The binder covers a largely helical surface of a MarR family DNA-binding transcriptional regulator from Actinomycetes, together with neighboring loops and strands. It is an antibody Fv, whose heavy chain (HC) and light chain (LC) are each numbered sequentially. All structures and binding effects described here come from computation rather than experiment.

Target sequence: MSDSTSAPWLSADEAPAWRALISVLTTLPPAIDAQLKRDSGLNYFEYAILSALSEAPDRAVRMGQLAHLAAGSPSRLSHAVARLEKHGWVERRSVETATEARCVWAVLTDSGWDAIAAAAPDHVREARRLVFDVLTPEQVGQLTTIGRQLLMAAAPHMRSCLGPQD

Starting design: VH: EVQLVESGGGLVQPGGSLRLSCAASGFTLSVYIMHWVRQAPGKGLEWVASINQLSFRLSYADSVKGRFTISADTSKNTAYLQMNSLRAEDTAVYYCARPPNKKDNPALGYWGQGTLVTVSS VL: DIQMTQSPSSLSASVGDRVTITCRASQSIYNYLAWYQQKPGKAPKLLIYSASKLQSGVPSRFSGSRSGTDFTLTISSLQPEDFATYYCQQTDVDSALRLTFGQGTKVEIK

Each trial mutates the best design so far and is compared with it.

Trial 1 combines HC N105T with LC D94E, and predicted binding is sharply reduced. Beforehand, HC N105 in CDR-H3 hydrogen-bonds to the backbone of target A56 and D58 and rests on P57, while LC D94 in CDR-L3 hydrogen-bonds to target Q65. The variant cannot be placed reliably. The shorter, branched threonine may fail to reach the target loop, but the two mutations cannot be separated.

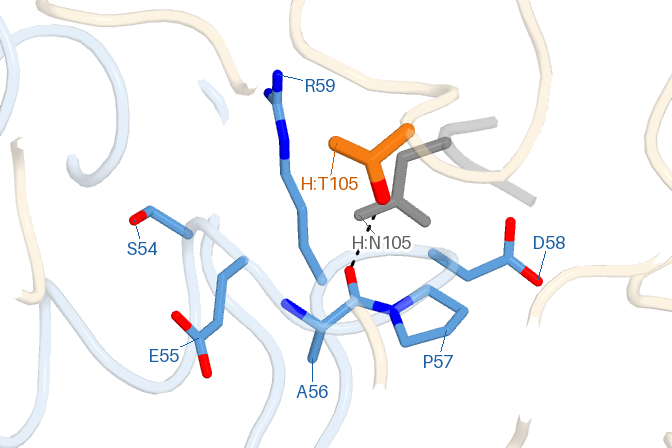
HC N105T beside target residues S54 to R59, with the old side chain in gray, the new one in orange and the target in blue. Throughout, dashed lines are the polar contacts of just the one model drawn; a bond that most other predictions lack is treated as absent in the text.

In trial 2, HC S55F with LC A96I and L97V is computed to be highly unfavorable. All three original residues touch target E55: HC S55 in CDR-H2 by a hydrogen bond, LC A96 through its backbone and LC L97 by packing. The model finds no dependable binding position. Phenylalanine cannot supply the serine's hydrogen bond and may crowd target S51, though either LC mutation could contribute.

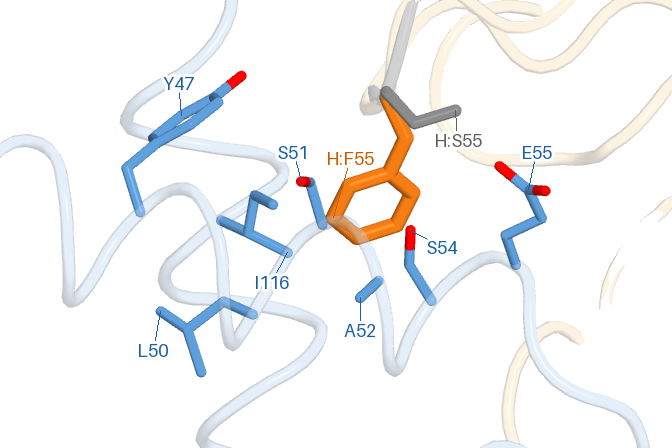
HC S55F, laid onto the earlier design's pose, near target Y47, S51, S54 and E55.

Trial 3 introduces HC P106E, and the modelled interface improves. The CDR-H3 proline lies against target P57 and D58, whereas glutamate keeps only P57. HC N105 leaves P57 but gains a hydrogen bond to the target S54 backbone, HC N52 switches from S54 to E55, and LC Y30 reaches target E100. HC L54 loses target W113. Glutamate forms no salt bridge, so the benefit may come from freeing the loop to settle differently. The mutation is carried forward.

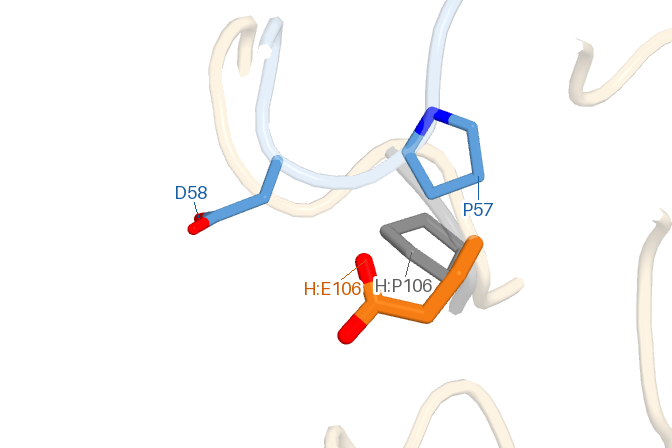
HC P106E next to target P57 and D58.

With HC S55D, HC F56M and LC R98K, the trial 4 variant is far less likely to bind, by the model. HC S55 had bonded to target E55 and HC F56 had packed against target H123 and V124, while LC R98 only grazed target P164. The variant's placement is uncertain. Repulsion between the new aspartate and E55 is a plausible cause, as is loss of the aromatic ring.

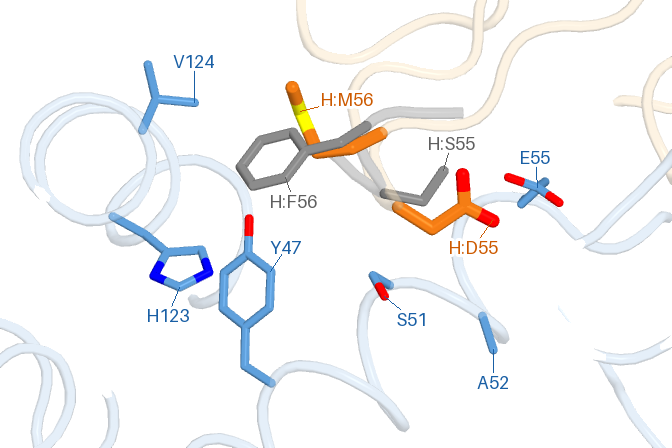
HC S55D and F56M, laid onto the earlier design's pose, near target S51, E55, H123 and V124.

Trial 5 tests LC D94G alone, which is predicted to be tolerated. Aspartate's packing on target Q65 gives way to glancing contacts. Meanwhile, HC N105 bonds to the target E55 backbone, HC S59 meets target P164, and HC E106 approaches the like-charged target D58. The aspartate appears dispensable, but with no gain it stays.

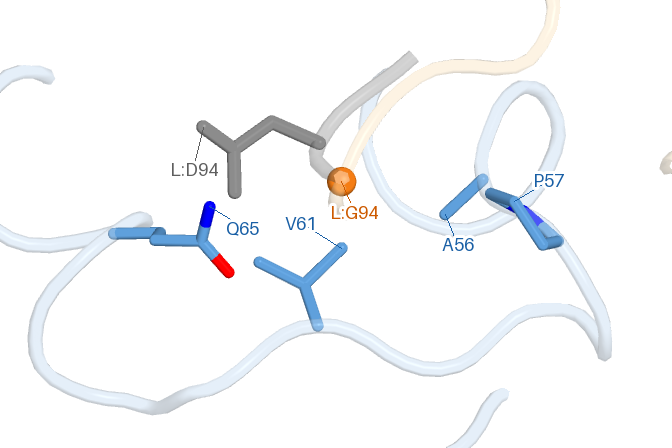
LC D94G near target A56, P57, V61 and Q65.

The modelled interface deteriorates greatly in trial 6, which pairs HC I33V with LC L97N. Both original side chains pack against target E55. The shorter valine in CDR-H1 loses contact, and asparagine trades packing on E55 and P164 for a hydrogen bond to E55. HC N52 and LC S95 also lose their bonds to E55, and extra packing by HC L54 and S55 does not compensate. This suggests that the glutamate needs a snug nonpolar surround as well as polar partners.

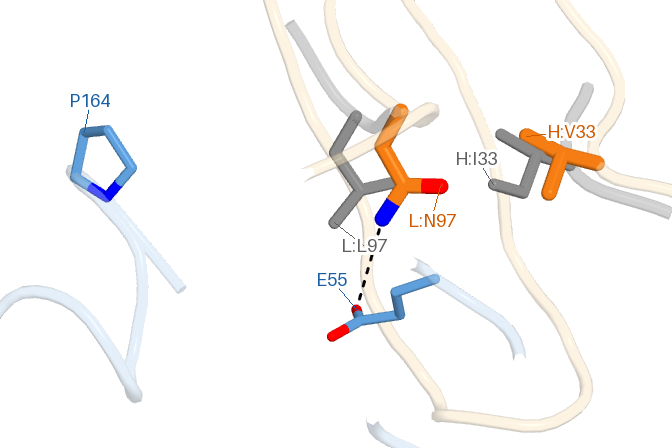
LC L97N and HC I33V with target E55 and P164.

Trial 7 brings together HC V31P, HC K102R and LC D92I, and predicted binding is improved. Proline retains valine's packing on target W113 and A117, and neighboring HC Y32 now joins in on W113. Arginine keeps lysine's contact with W113 and salt bridge to target D114, and adds a bridge to D110 despite nearing the positive R59. LC position 92 only brushes target P57 in either form. Arginine's broader charged group may suit the acidic patch, but no mutation is isolated. All three are kept.

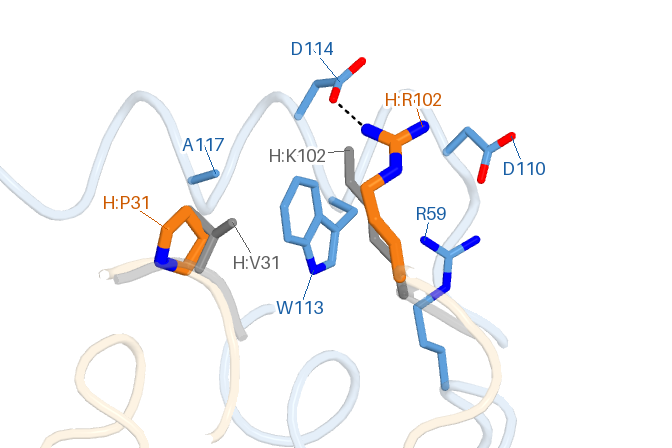
HC K102R and V31P with target R59, D110, W113, D114 and A117.

In trial 8, HC R102M with LC A96Y is predicted to be severely damaging. No reliable complex emerges. Neutral methionine cannot reproduce the salt bridges to target D110 and D114, and tyrosine adds bulk where the LC A96 backbone bonds to target E55. Either could be responsible.

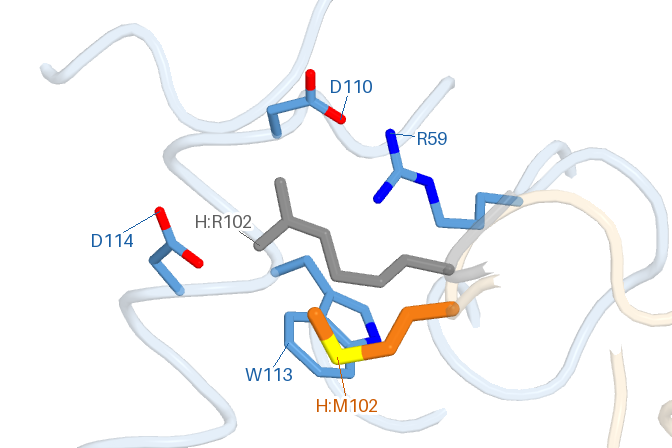
HC R102M, laid onto the earlier design's pose, near target R59, D110, W113 and D114.

Trial 9 makes the single mutation LC V93L, and predicted binding is drastically reduced. Valine makes only faint contact with target R62, yet the leucine variant has no trustworthy placement. The contacts do not explain this, although valine may help shape CDR-L3.

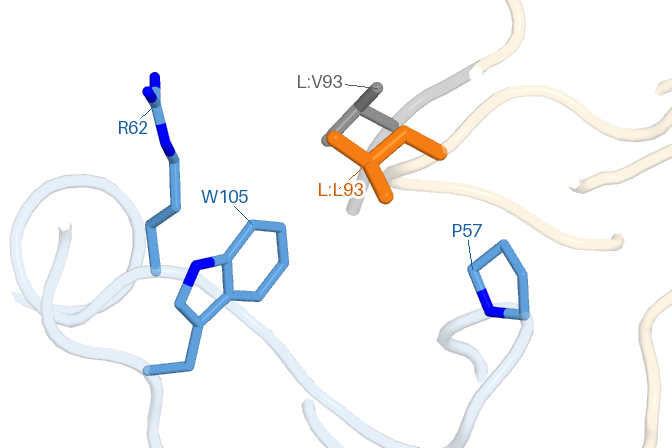
LC V93L near target P57, R62 and W105.

HC F56L, in trial 10, is computed to be strongly unfavorable. Phenylalanine spans target H123 and V124, but leucine reaches only V124. HC N52 shifts from target E55 to S54, LC S95 loses its bond to E55, and HC S55 gains packing on target S51. The flat ring probably provides an anchor that a smaller aliphatic group cannot, with effects across the site.

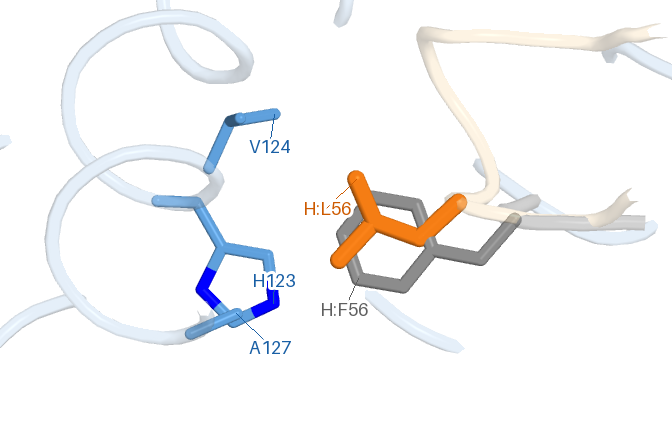
HC F56L against target H123, V124 and A127.

Trial 11 combines HC S30Y and S59L, which are predicted to be advantageous. HC S30 in CDR-H1 has no stable contact, whereas tyrosine hydrogen-bonds to the backbone of target A117 and packs on P121. HC position 59 goes from skimming target P164 and D166 to no persistent contact. The tyrosine's reach makes it the likelier contributor, though it is not tested alone. Both mutations are retained.

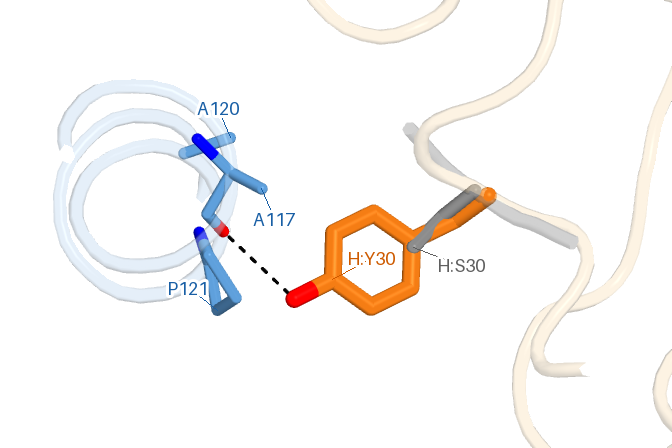
HC S30Y beside target A117, A120 and P121.

After LC Y30G, D94G and R98V in trial 12, predicted binding is essentially unchanged. LC Y30 in CDR-L1 gives up packing on target E100 and W105, and LC D94 gives up Q65 and the salt bridge it by now forms with target R62. LC position 98 has no steady contact either way. LC T91 and S95 also lose contacts, while HC N52 gains a bond to target S54. This edge of the interface seems to contribute little, and the mutations are not adopted.

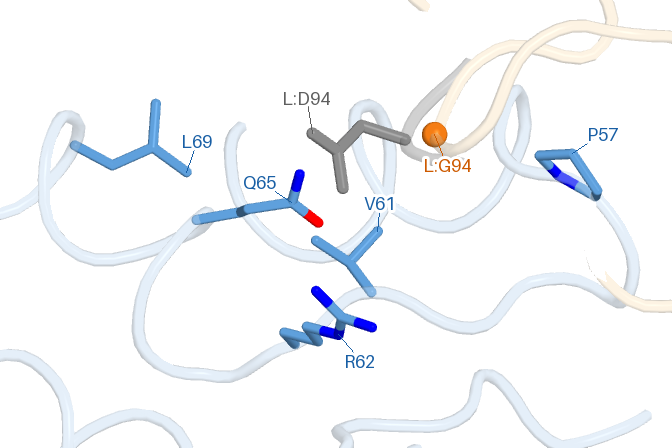
LC D94G near target P57, V61, R62, Q65 and L69.

Trial 13 introduces LC D94F and S95F, and the modelled interface deteriorates markedly. LC F94 exchanges the target R62 salt bridge for packing on A52, A56 and V61 while keeping Q65. LC F95 loses the hydrogen bond to target E55 and merely grazes H68 and L69. The binder shifts, HC N105 loses its bonds to target A56 and D58, and HC E106 leaves P57 and nears D58. Since trial 12 tolerates losing the same LC polar contacts, displacement by the bulky rings is the likelier cause.

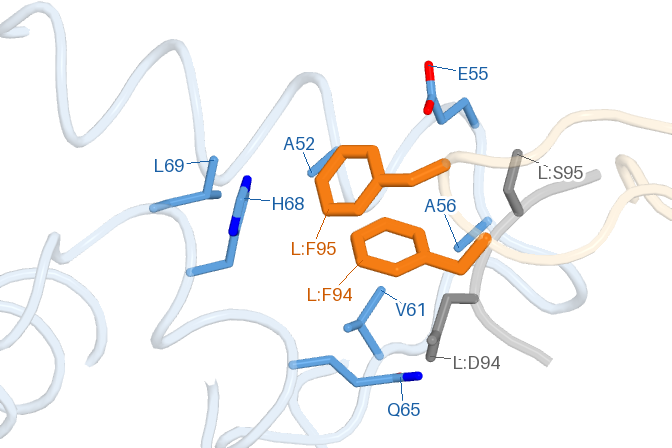
LC D94F and S95F among target A52, E55, A56, V61, Q65, H68 and L69.

With HC S55N and LC Q27G in trial 14, the design is less likely to bind, by the model. Asparagine preserves the hydrogen bond to target E55 and adds packing on S51, while LC position 27 stays clear of the target. HC Y32 loses target W113, and HC N105 trades its bond to target D58 for contacts with P57. The larger side chain may nudge the binder, but an indirect effect of glycine is also possible.

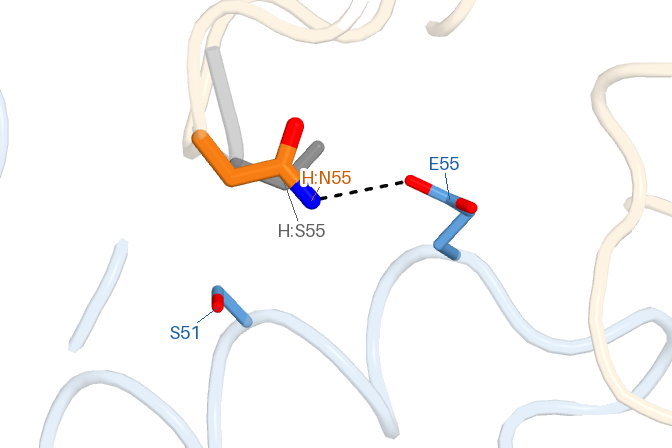
HC S55N with target S51 and E55.

The best design overall comes from trial 11 and carries HC S30Y, V31P, S59L, K102R and P106E with LC D92I. Its interface is modelled with confidence, and its predicted binding is greatly improved over the start.

Final design: VH: EVQLVESGGGLVQPGGSLRLSCAASGFTLYPYIMHWVRQAPGKGLEWVASINQLSFRLLYADSVKGRFTISADTSKNTAYLQMNSLRAEDTAVYYCARPPNRKDNEALGYWGQGTLVTVSS VL: DIQMTQSPSSLSASVGDRVTITCRASQSIYNYLAWYQQKPGKAPKLLIYSASKLQSGVPSRFSGSRSGTDFTLTISSLQPEDFATYYCQQTIVDSALRLTFGQGTKVEIK

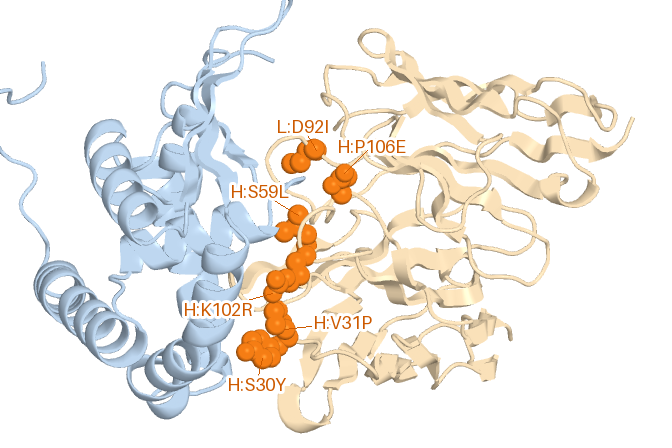
The final complex, with the target in pale blue, the binder in pale orange and side chains that differ from the start as orange spheres.

The predictions favor a binder that encloses target E55, with nonpolar packing from HC I33 and LC L97, a salt bridge from HC R57, and hydrogen bonds from HC N52, HC S55, LC S95 and the LC A96 backbone. They favor an aromatic ring at HC 56 against target H123 and V124, and a positive side chain at HC 102 beside target W113 and D114. Tyrosine, proline and tyrosine at HC 30 to 32 suit target W113, A117 and P121. Along the target loop around P57, the preferred arrangement is asparagine at HC 105 for backbone hydrogen bonds and glutamate rather than proline at HC 106.

The side chains of LC Y30 and D94 appear optional. The model disfavors leucine at HC 56 or LC 93. On the evidence of combined mutations, it also argues against bulk or negative charge at HC 55, large residues at LC 94 to 96, loss of charge at HC 102 and thinner packing around target E55.